# Substitutions in an antibody Fv directed at NinB

The target was the recombination protein NinB from Betaproteobacteria, possibly a single domain of it. Its site combined a helical surface near the C-terminus with neighboring loops containing tryptophan and glycine.

Target sequence: MTAVTQTLFREFVIRTPDTAKGLVAYLKQHVGPAVQRGRPLRVIVTEEETRRTNEQNRFFHGPVLDAIAEQAWWGGKQYPKEFWKEYFRRRYLLKDEYQTPDGEIVQTYWSTADLSSGRFSAFLNQVQAEAASEWGVEFQ

Starting Fv: VH: EVQLQQSGAELVKPGASVKLSCTASGFTVTDYMAHWVKQRPEQGLEWIGRIFLVKGRTKYDPKFQGKATITADTSSNSAYLQLSSLTSEDTAVYYCSRHDGPKDTFYWGQGTLVTVSA VL: DIQMTQSPSSLSASLGGKVTITCKASQDVLNLLAWYQHKPGKGPRLLIHYASDLQPGIPSRFSGSGSGRDYSFSISNLEPEDIATYYCLQRQQPYTFGGGTKLEIK

Backbone model:
Amino acid sequence: MTAVTQTLFREFVIRTPDTAKGLVAYLKQHVGPAVQRGRPLRVIVTEEETRRTNEQNRFFHGPVLDAIAEQAWWGGKQYPKEFWKEYFRRRYLLKDEYQTPDGEIVQTYWSTADLSSGRFSAFLNQVQAEAASEWGVEFQ
Amino acid sequence: EVQLQQSGAELVKPGASVKLSCTASGFTVTDYMAHWVKQRPEQGLEWIGRIFLVKGRTKYDPKFQGKATITADTSSNSAYLQLSSLTSEDTAVYYCSRHDGPKDTFYWGQGTLVTVSA
Amino acid sequence: DIQMTQSPSSLSASLGGKVTITCKASQDVLNLLAWYQHKPGKGPRLLIHYASDLQPGIPSRFSGSGSGRDYSFSISNLEPEDIATYYCLQRQQPYTFGGGTKLEIK
């Protein structure tokens, strides 16, 4: 038996008014006891798509890039996370291509923060597959 | 310039084992991948597996699990392919390859012929 | 294992002509696909990696394209040195080669 009461955690996805009613009912039931215990509830309201892409972005910038930076050797060297981030962005996330009046090519690339959840999933799949294939990176 | 030199042709009896070598020169030892590839007479190429030269981690095509053992020796910058319980189906040319990034083209060995015959 | 179906198994063409070889994968290989040239008595030679990226020193008359499960390789302006067997290789481990295409020049 722990000396500390477990933290209350509940997640709602508000797709319909009925789901919103469920959230309200839950708050009515739990706010009073939480305040009495000195353990106030924290409520975070965000768009569902934003939450998923935020999780994907943390996964990319954390575990994925960490594994690649730690394990991949290329030309006798290892490169930092910032190198691998830019390398894969330039490979898979081309946004636009322009030509200046004097003939120089300028390319722009998507930020991972701007990707839809589906596109981020495809990007992560591609990055992990190539890293495993070309540098033998193992992901947990 | 980088070169891969493979050991000479082998004539071996069924049921025996053979160990082939592939030695790299012209670059420093790093944790690159060494691959082994099989080609039977009048057949296509088959990937056997690979090893990381320094860490020694291996991966095999399931068809070669138990048949092939890939090892490495960093002091000689060499990779090895051991084939066990030889049969006539093991008669082939075996190639080694170094893999250091997506564009590595000049790092294939010349091939080693293994002939399994009574 | 990912199956690679390479077509045709052999082909004959004239000097200066163009040929196209295809590979179809049993599943998406995420453009992790290479093309090799193989001549008897020599090790294979990497021509193209990542489906379309030409290796340094390889003439631009070699090209590759495709995505997902479907990939193509072409040689234009055929030269006598192009007589060889050509293989696709998908590079998600375990790697798998296509069955090969023998090219002859008349």

Binder residues carry H: for the heavy chain or L: for the light chain and are numbered sequentially along each; residues without a prefix belong to NinB. All structures and binding outcomes here were predicted by computer, and none was measured. Each candidate was made from the parent, the best design up to that point.

1. L:R91P replaced a CDR-L3 arginine that formed a salt bridge with target E134 and hydrogen-bonded through its backbone to S133. Predicted affinity fell sharply, and the parent was kept. The candidate could not be placed reliably on NinB. Proline lacks the charge and constrains the backbone, so it probably compromised both interactions.

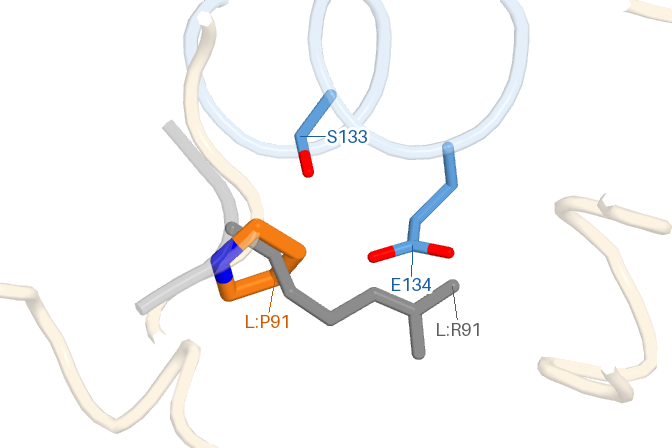
L:R91P overlaid on the parent's pose near S133 and E134, with the old side chain gray, the new one orange and target residues blue. Each close-up shows one of several predicted models, with close polar atoms joined by dashes; some don't hold up in repeat predictions, and the text doesn't count them.

2. L:Y50T shortened a CDR-L2 tyrosine that lay against target R91 and Y92 and hydrogen-bonded to the latter. Predicted affinity held steady, and the tyrosine stayed. Threonine made a hydrogen bond to target R91, while H:D100 gained a backbone hydrogen bond to W74. These may have offset the lost aromatic packing.

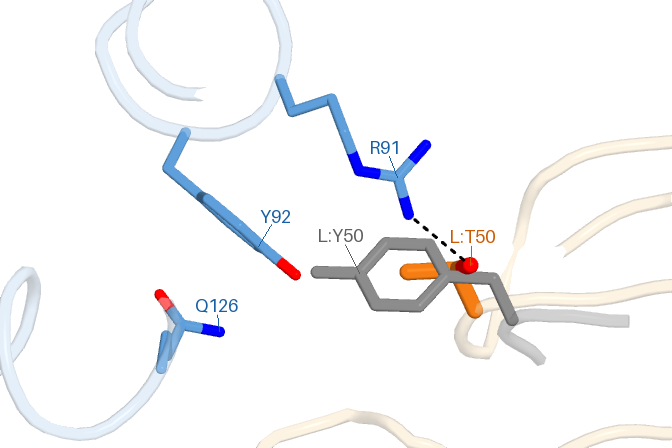
L:Y50T beside target R91, Y92 and Q126.

3. L:L30F enlarged a CDR-L1 leucine whose backbone hydrogen-bonded to Q126. A large fall in predicted affinity followed, so the leucine was retained. No dependable binding arrangement emerged. A backbone contact alone did not explain this sensitivity, although the ring may have been hard to accommodate beside the target helix.

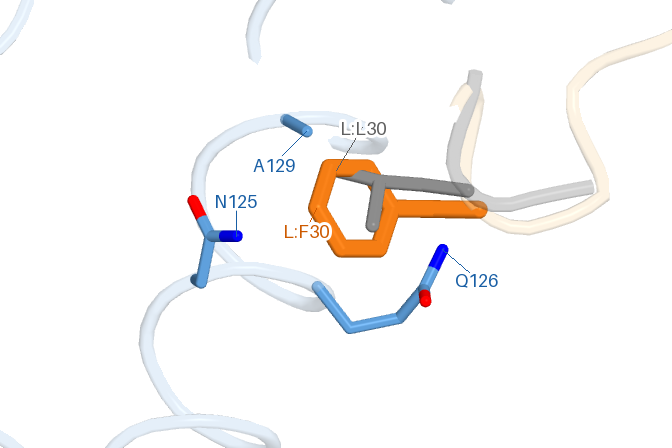
L:L30F superimposed on the parent's pose near target N125, Q126 and A129.

4. H:R57F/L:R91S/L:Y95W altered three polar contacts. H:R57, in CDR-H2, had hydrogen-bonded to the backbone of G136; in CDR-L3, L:R91 had engaged S133 and E134, and L:Y95 the backbone of S133. Predicted affinity fell steeply, and the set was discarded. The modelled complex was too uncertain to interpret. Losing the positive charge beside E134 was a plausible cause, but the three effects could not be separated.

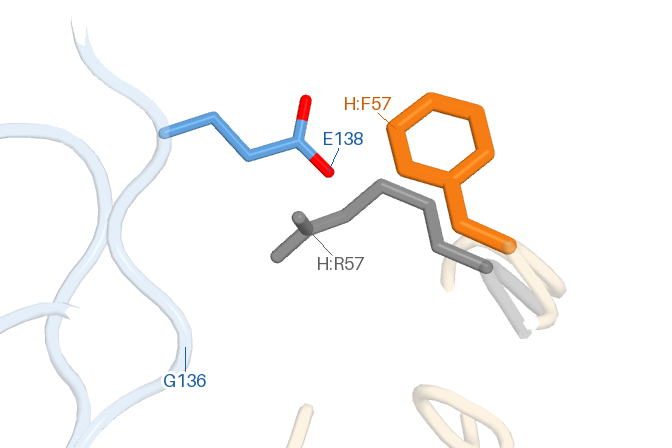
H:R57F overlaid on the parent's pose near target G136 and E138.

5. L:L30N/L:L32H/L:Y50S put polar side chains into CDR-L1 and CDR-L2. The backbone of L:L30 had bonded to Q126, L:L32 had rested on A129 and E130, and L:Y50 had contacted target R91 and Y92. The candidate fell far below the parent in predicted affinity and was dropped. Its placement was unresolved. Removing so much nonpolar surface may have loosened the light chain's fit, though no single substitution could be blamed.

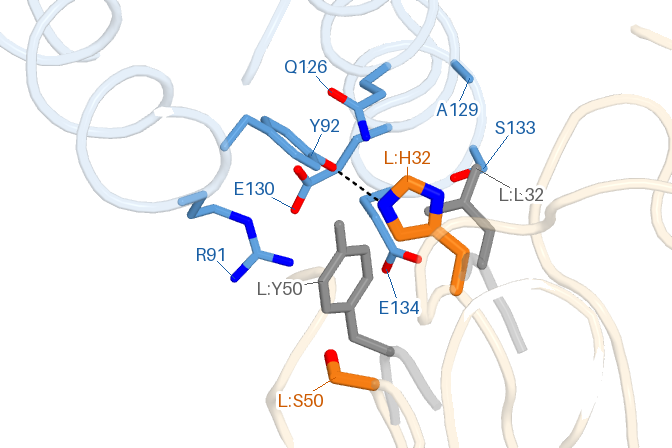
L:L32H and L:Y50S among target residues including R91, Y92, A129 and E130.

6. L:Q92H changed a CDR-L3 glutamine that had no consistent contact with NinB. Predicted affinity fell greatly, leaving the parent in place. The model found no convincing orientation, and direct contacts offered no explanation. The glutamine may have helped shape the loop carrying L:R91.

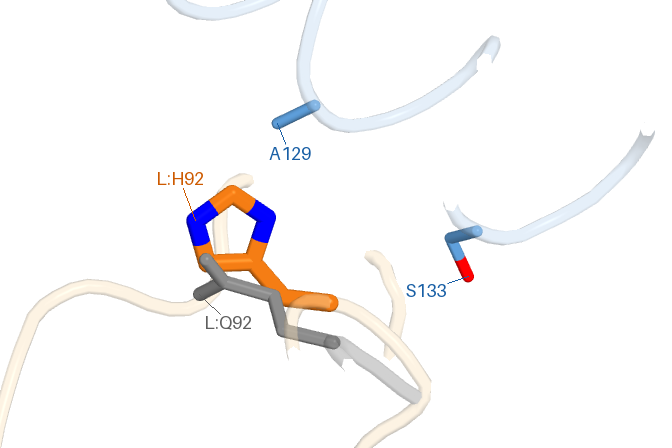
L:Q92H laid over the parent's pose near target A129 and S133.

7. H:F52L exchanged a CDR-H2 phenylalanine that packed against W135 and G136. Predicted affinity rose, and this candidate became the parent. Leucine touched only G136, so added contact at this position did not account for the gain. A smaller, nonaromatic side chain perhaps let the loop settle more comfortably.

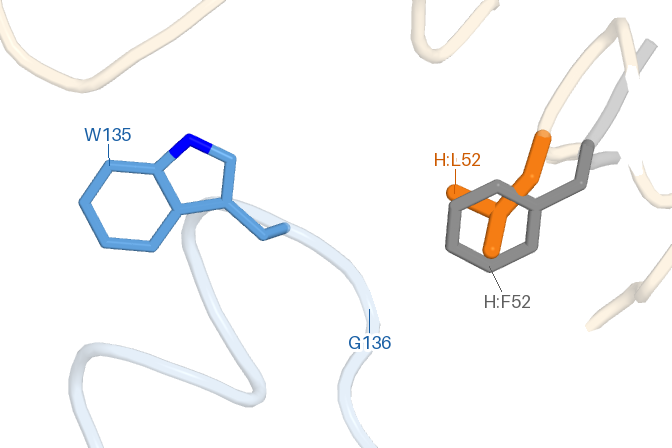
H:F52L beside target W135 and G136.

8. H:R57H/L:Y50R/L:R91K involved both chains. In the parent, H:R57 now hydrogen-bonded to Q71 and formed a salt bridge with E138, L:Y50 only grazed target R91 and Y92, and L:R91 still held S133 and E134. Together the substitutions produced a rise in predicted affinity, and all were carried forward. L:K91 preserved both the backbone hydrogen bond and the salt bridge, suggesting that lysine could supply the charge E134 favored. H:H57 lightly brushed E138, while L:R50 lay against target R91 despite their like charges. These contacts did not readily explain the gain, and no substitution could be credited alone.

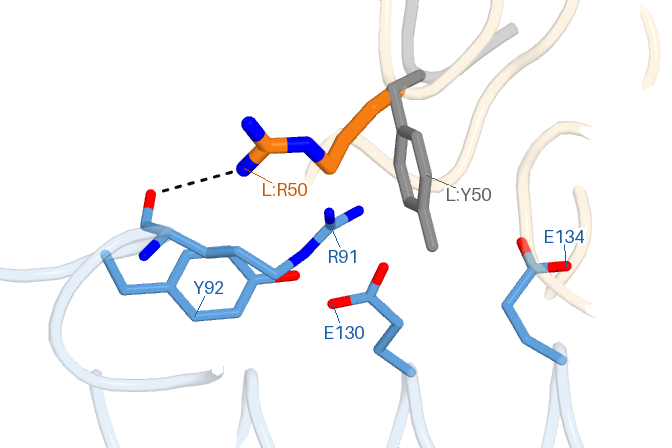
L:Y50R with target R91, Y92, E130 and E134.

9. L:Q93D introduced an acid where a CDR-L3 glutamine hydrogen-bonded to the backbone of A132. There was little change in predicted affinity, and the glutamine was kept. Aspartate, shorter and lacking a side-chain donor, made no lasting target contact. The original bond therefore seemed to contribute little.

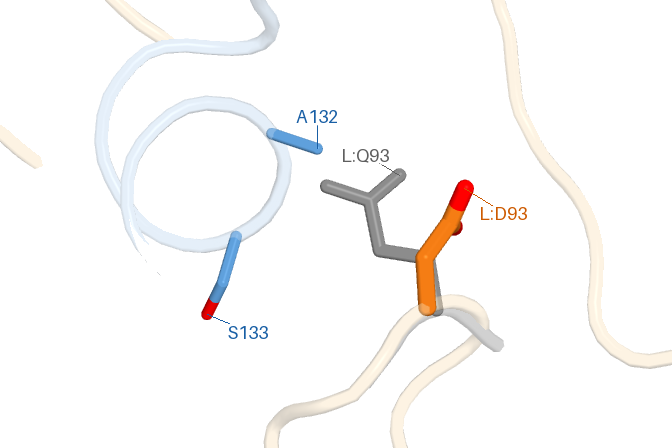
L:Q93D near target A132 and S133.

10. L:L32F placed an aromatic ring where the CDR-L1 leucine met A129 and E130. Predicted affinity fell by a wide margin, and the substitution was rejected. Phenylalanine kept those contacts and reached S133, but the L:L30 backbone bond to Q126 disappeared, and H:Y32 replaced H:D31 against W73. Changes in both chains suggested that extra bulk against the helix had shifted the whole Fv.

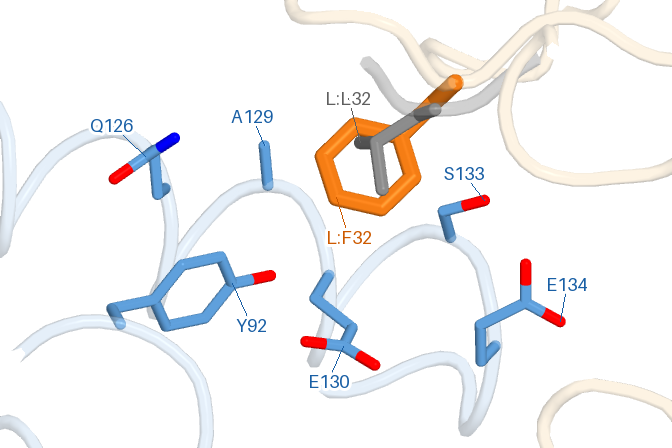
L:L32F among target residues including Q126, A129, E130 and S133.

11. L:R50Q removed the charge from the CDR-L2 residue lying against the positively charged target R91. Predicted affinity was essentially unchanged, so the arginine remained. Glutamine hydrogen-bonded to E130 instead. Relief of repulsion may have balanced lost packing, or this position may simply have mattered little, as the earlier threonine had suggested.

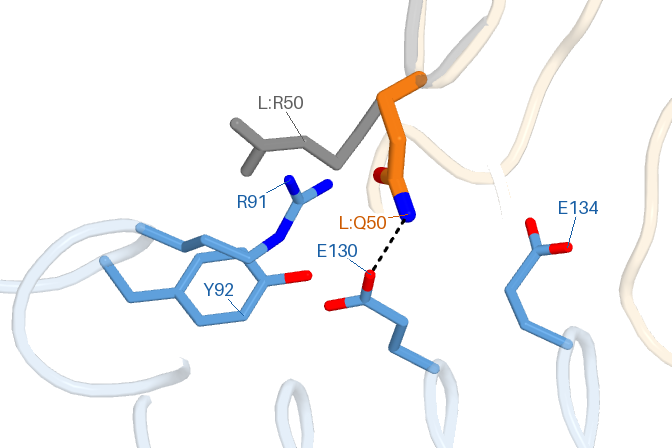
L:R50Q near target R91, Y92, E130 and E134, with the parent overlaid on the candidate's pose.

12. H:D100N neutralized a CDR-H3 aspartate that hydrogen-bonded to the backbone of G75. The candidate roughly matched the parent in predicted affinity and was not adopted. Asparagine, whose amide can donate hydrogen bonds, engaged the backbones of W73 and G75 and leaned on W74. Elsewhere, H:V29 met G76, H:H57 packed against E138, and H:G101 bonded backbone to backbone with E134. The added contacts brought no evident benefit, perhaps because new hydrogen bonds largely replaced those made with water.

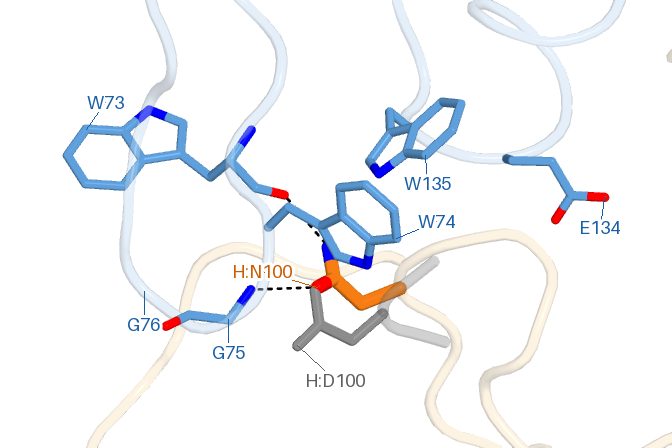
H:D100N beside target W73 through G76, E134 and W135.

13. L:L32T put a smaller, polar residue in place of the leucine resting on A129 and E130. Predicted affinity stayed level, and the parent was retained. Threonine touched only A129. The backbone bonds from L:L30 to Q126 and L:K91 to S133 were lost, while new packing joined H:M33 to G136, L:L30 to A129 and L:R50 to Y92. The interface apparently adjusted to a smaller residue here more easily than to a larger one.

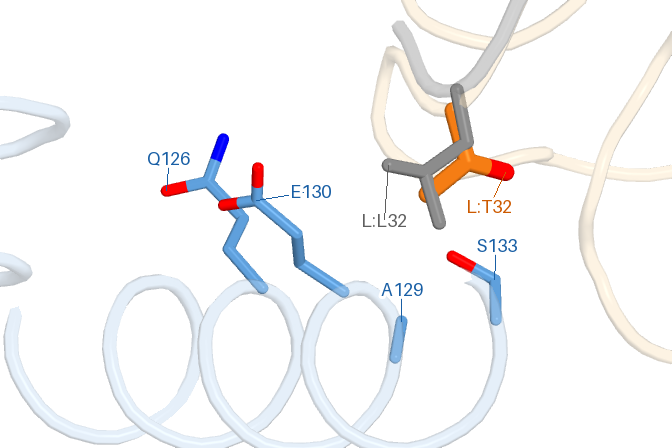
L:L32T near target Q126, A129, E130 and S133.

14. H:L52R introduced a long, charged side chain where the CDR-H2 leucine touched G136. Predicted affinity rose, and the substitution was kept. Arginine maintained that packing and hydrogen-bonded to the backbones of Q71 and G136 and to the Q71 side chain. H:M33 also reached G136, and H:G101 formed a backbone bond with E134. A flexible chain tipped with hydrogen-bond donors probably suited these accessible loop carbonyls, which neither the leucine nor the phenylalanine side chain could satisfy.

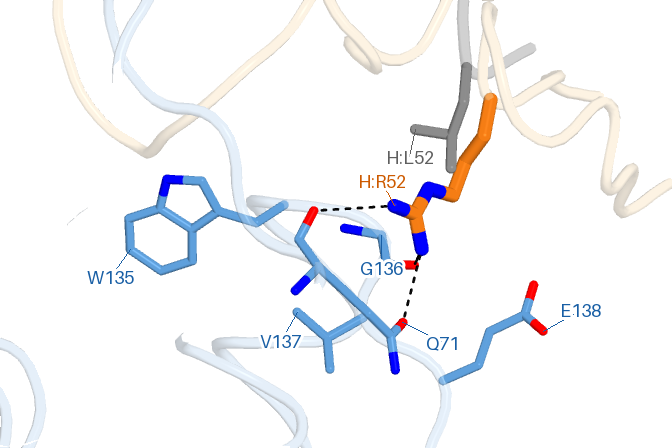
H:L52R with target Q71 and W135 through E138.

The best design overall was H:F52R/H:R57H/L:Y50R/L:R91K. Its predicted affinity was far above that of the starting Fv, although its interface was modelled with only moderate confidence.

Final Fv: VH: EVQLQQSGAELVKPGASVKLSCTASGFTVTDYMAHWVKQRPEQGLEWIGRIRLVKGHTKYDPKFQGKATITADTSSNSAYLQLSSLTSEDTAVYYCSRHDGPKDTFYWGQGTLVTVSA VL: DIQMTQSPSSLSASLGGKVTITCKASQDVLNLLAWYQHKPGKGPRLLIHRASDLQPGIPSRFSGSGSGRDYSFSISNLEPEDIATYYCLQKQQPYTFGGGTKLEIK

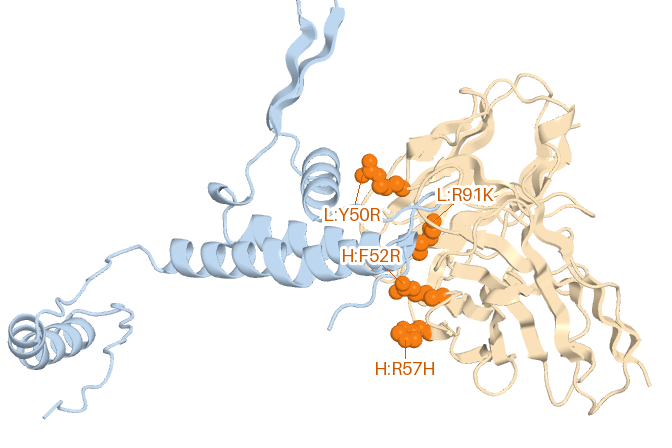
The whole final complex, with NinB pale blue, the Fv pale orange and side chains differing from the start shown as orange spheres.

The predictions favored a binder centered on target S133 and E134. A positive side chain at L:91 paired with E134, supported by H:M33, H:H99, H:G101 and H:P102, while L:Y95 bonded to the S133 backbone. CDR-H1 and CDR-H3 covered the loop from W73 to G76, though most of these supporting residues were never varied alone. At H:52, leucine was preferred to phenylalanine, and arginine, able to bond with Q71 and G136, was preferred to leucine. Histidine at H:57 was accepted as part of a combination.

Positions L:50, L:93 and H:100 tolerated the single substitutions tried. Elsewhere along the target helix, the predictions favored leucine at L:30, glutamine at L:92 and a compact residue such as leucine or threonine at L:32. They argued against phenylalanine at L:30 or L:32, histidine at L:92, and substitutions at L:91 that gave up the positive charge.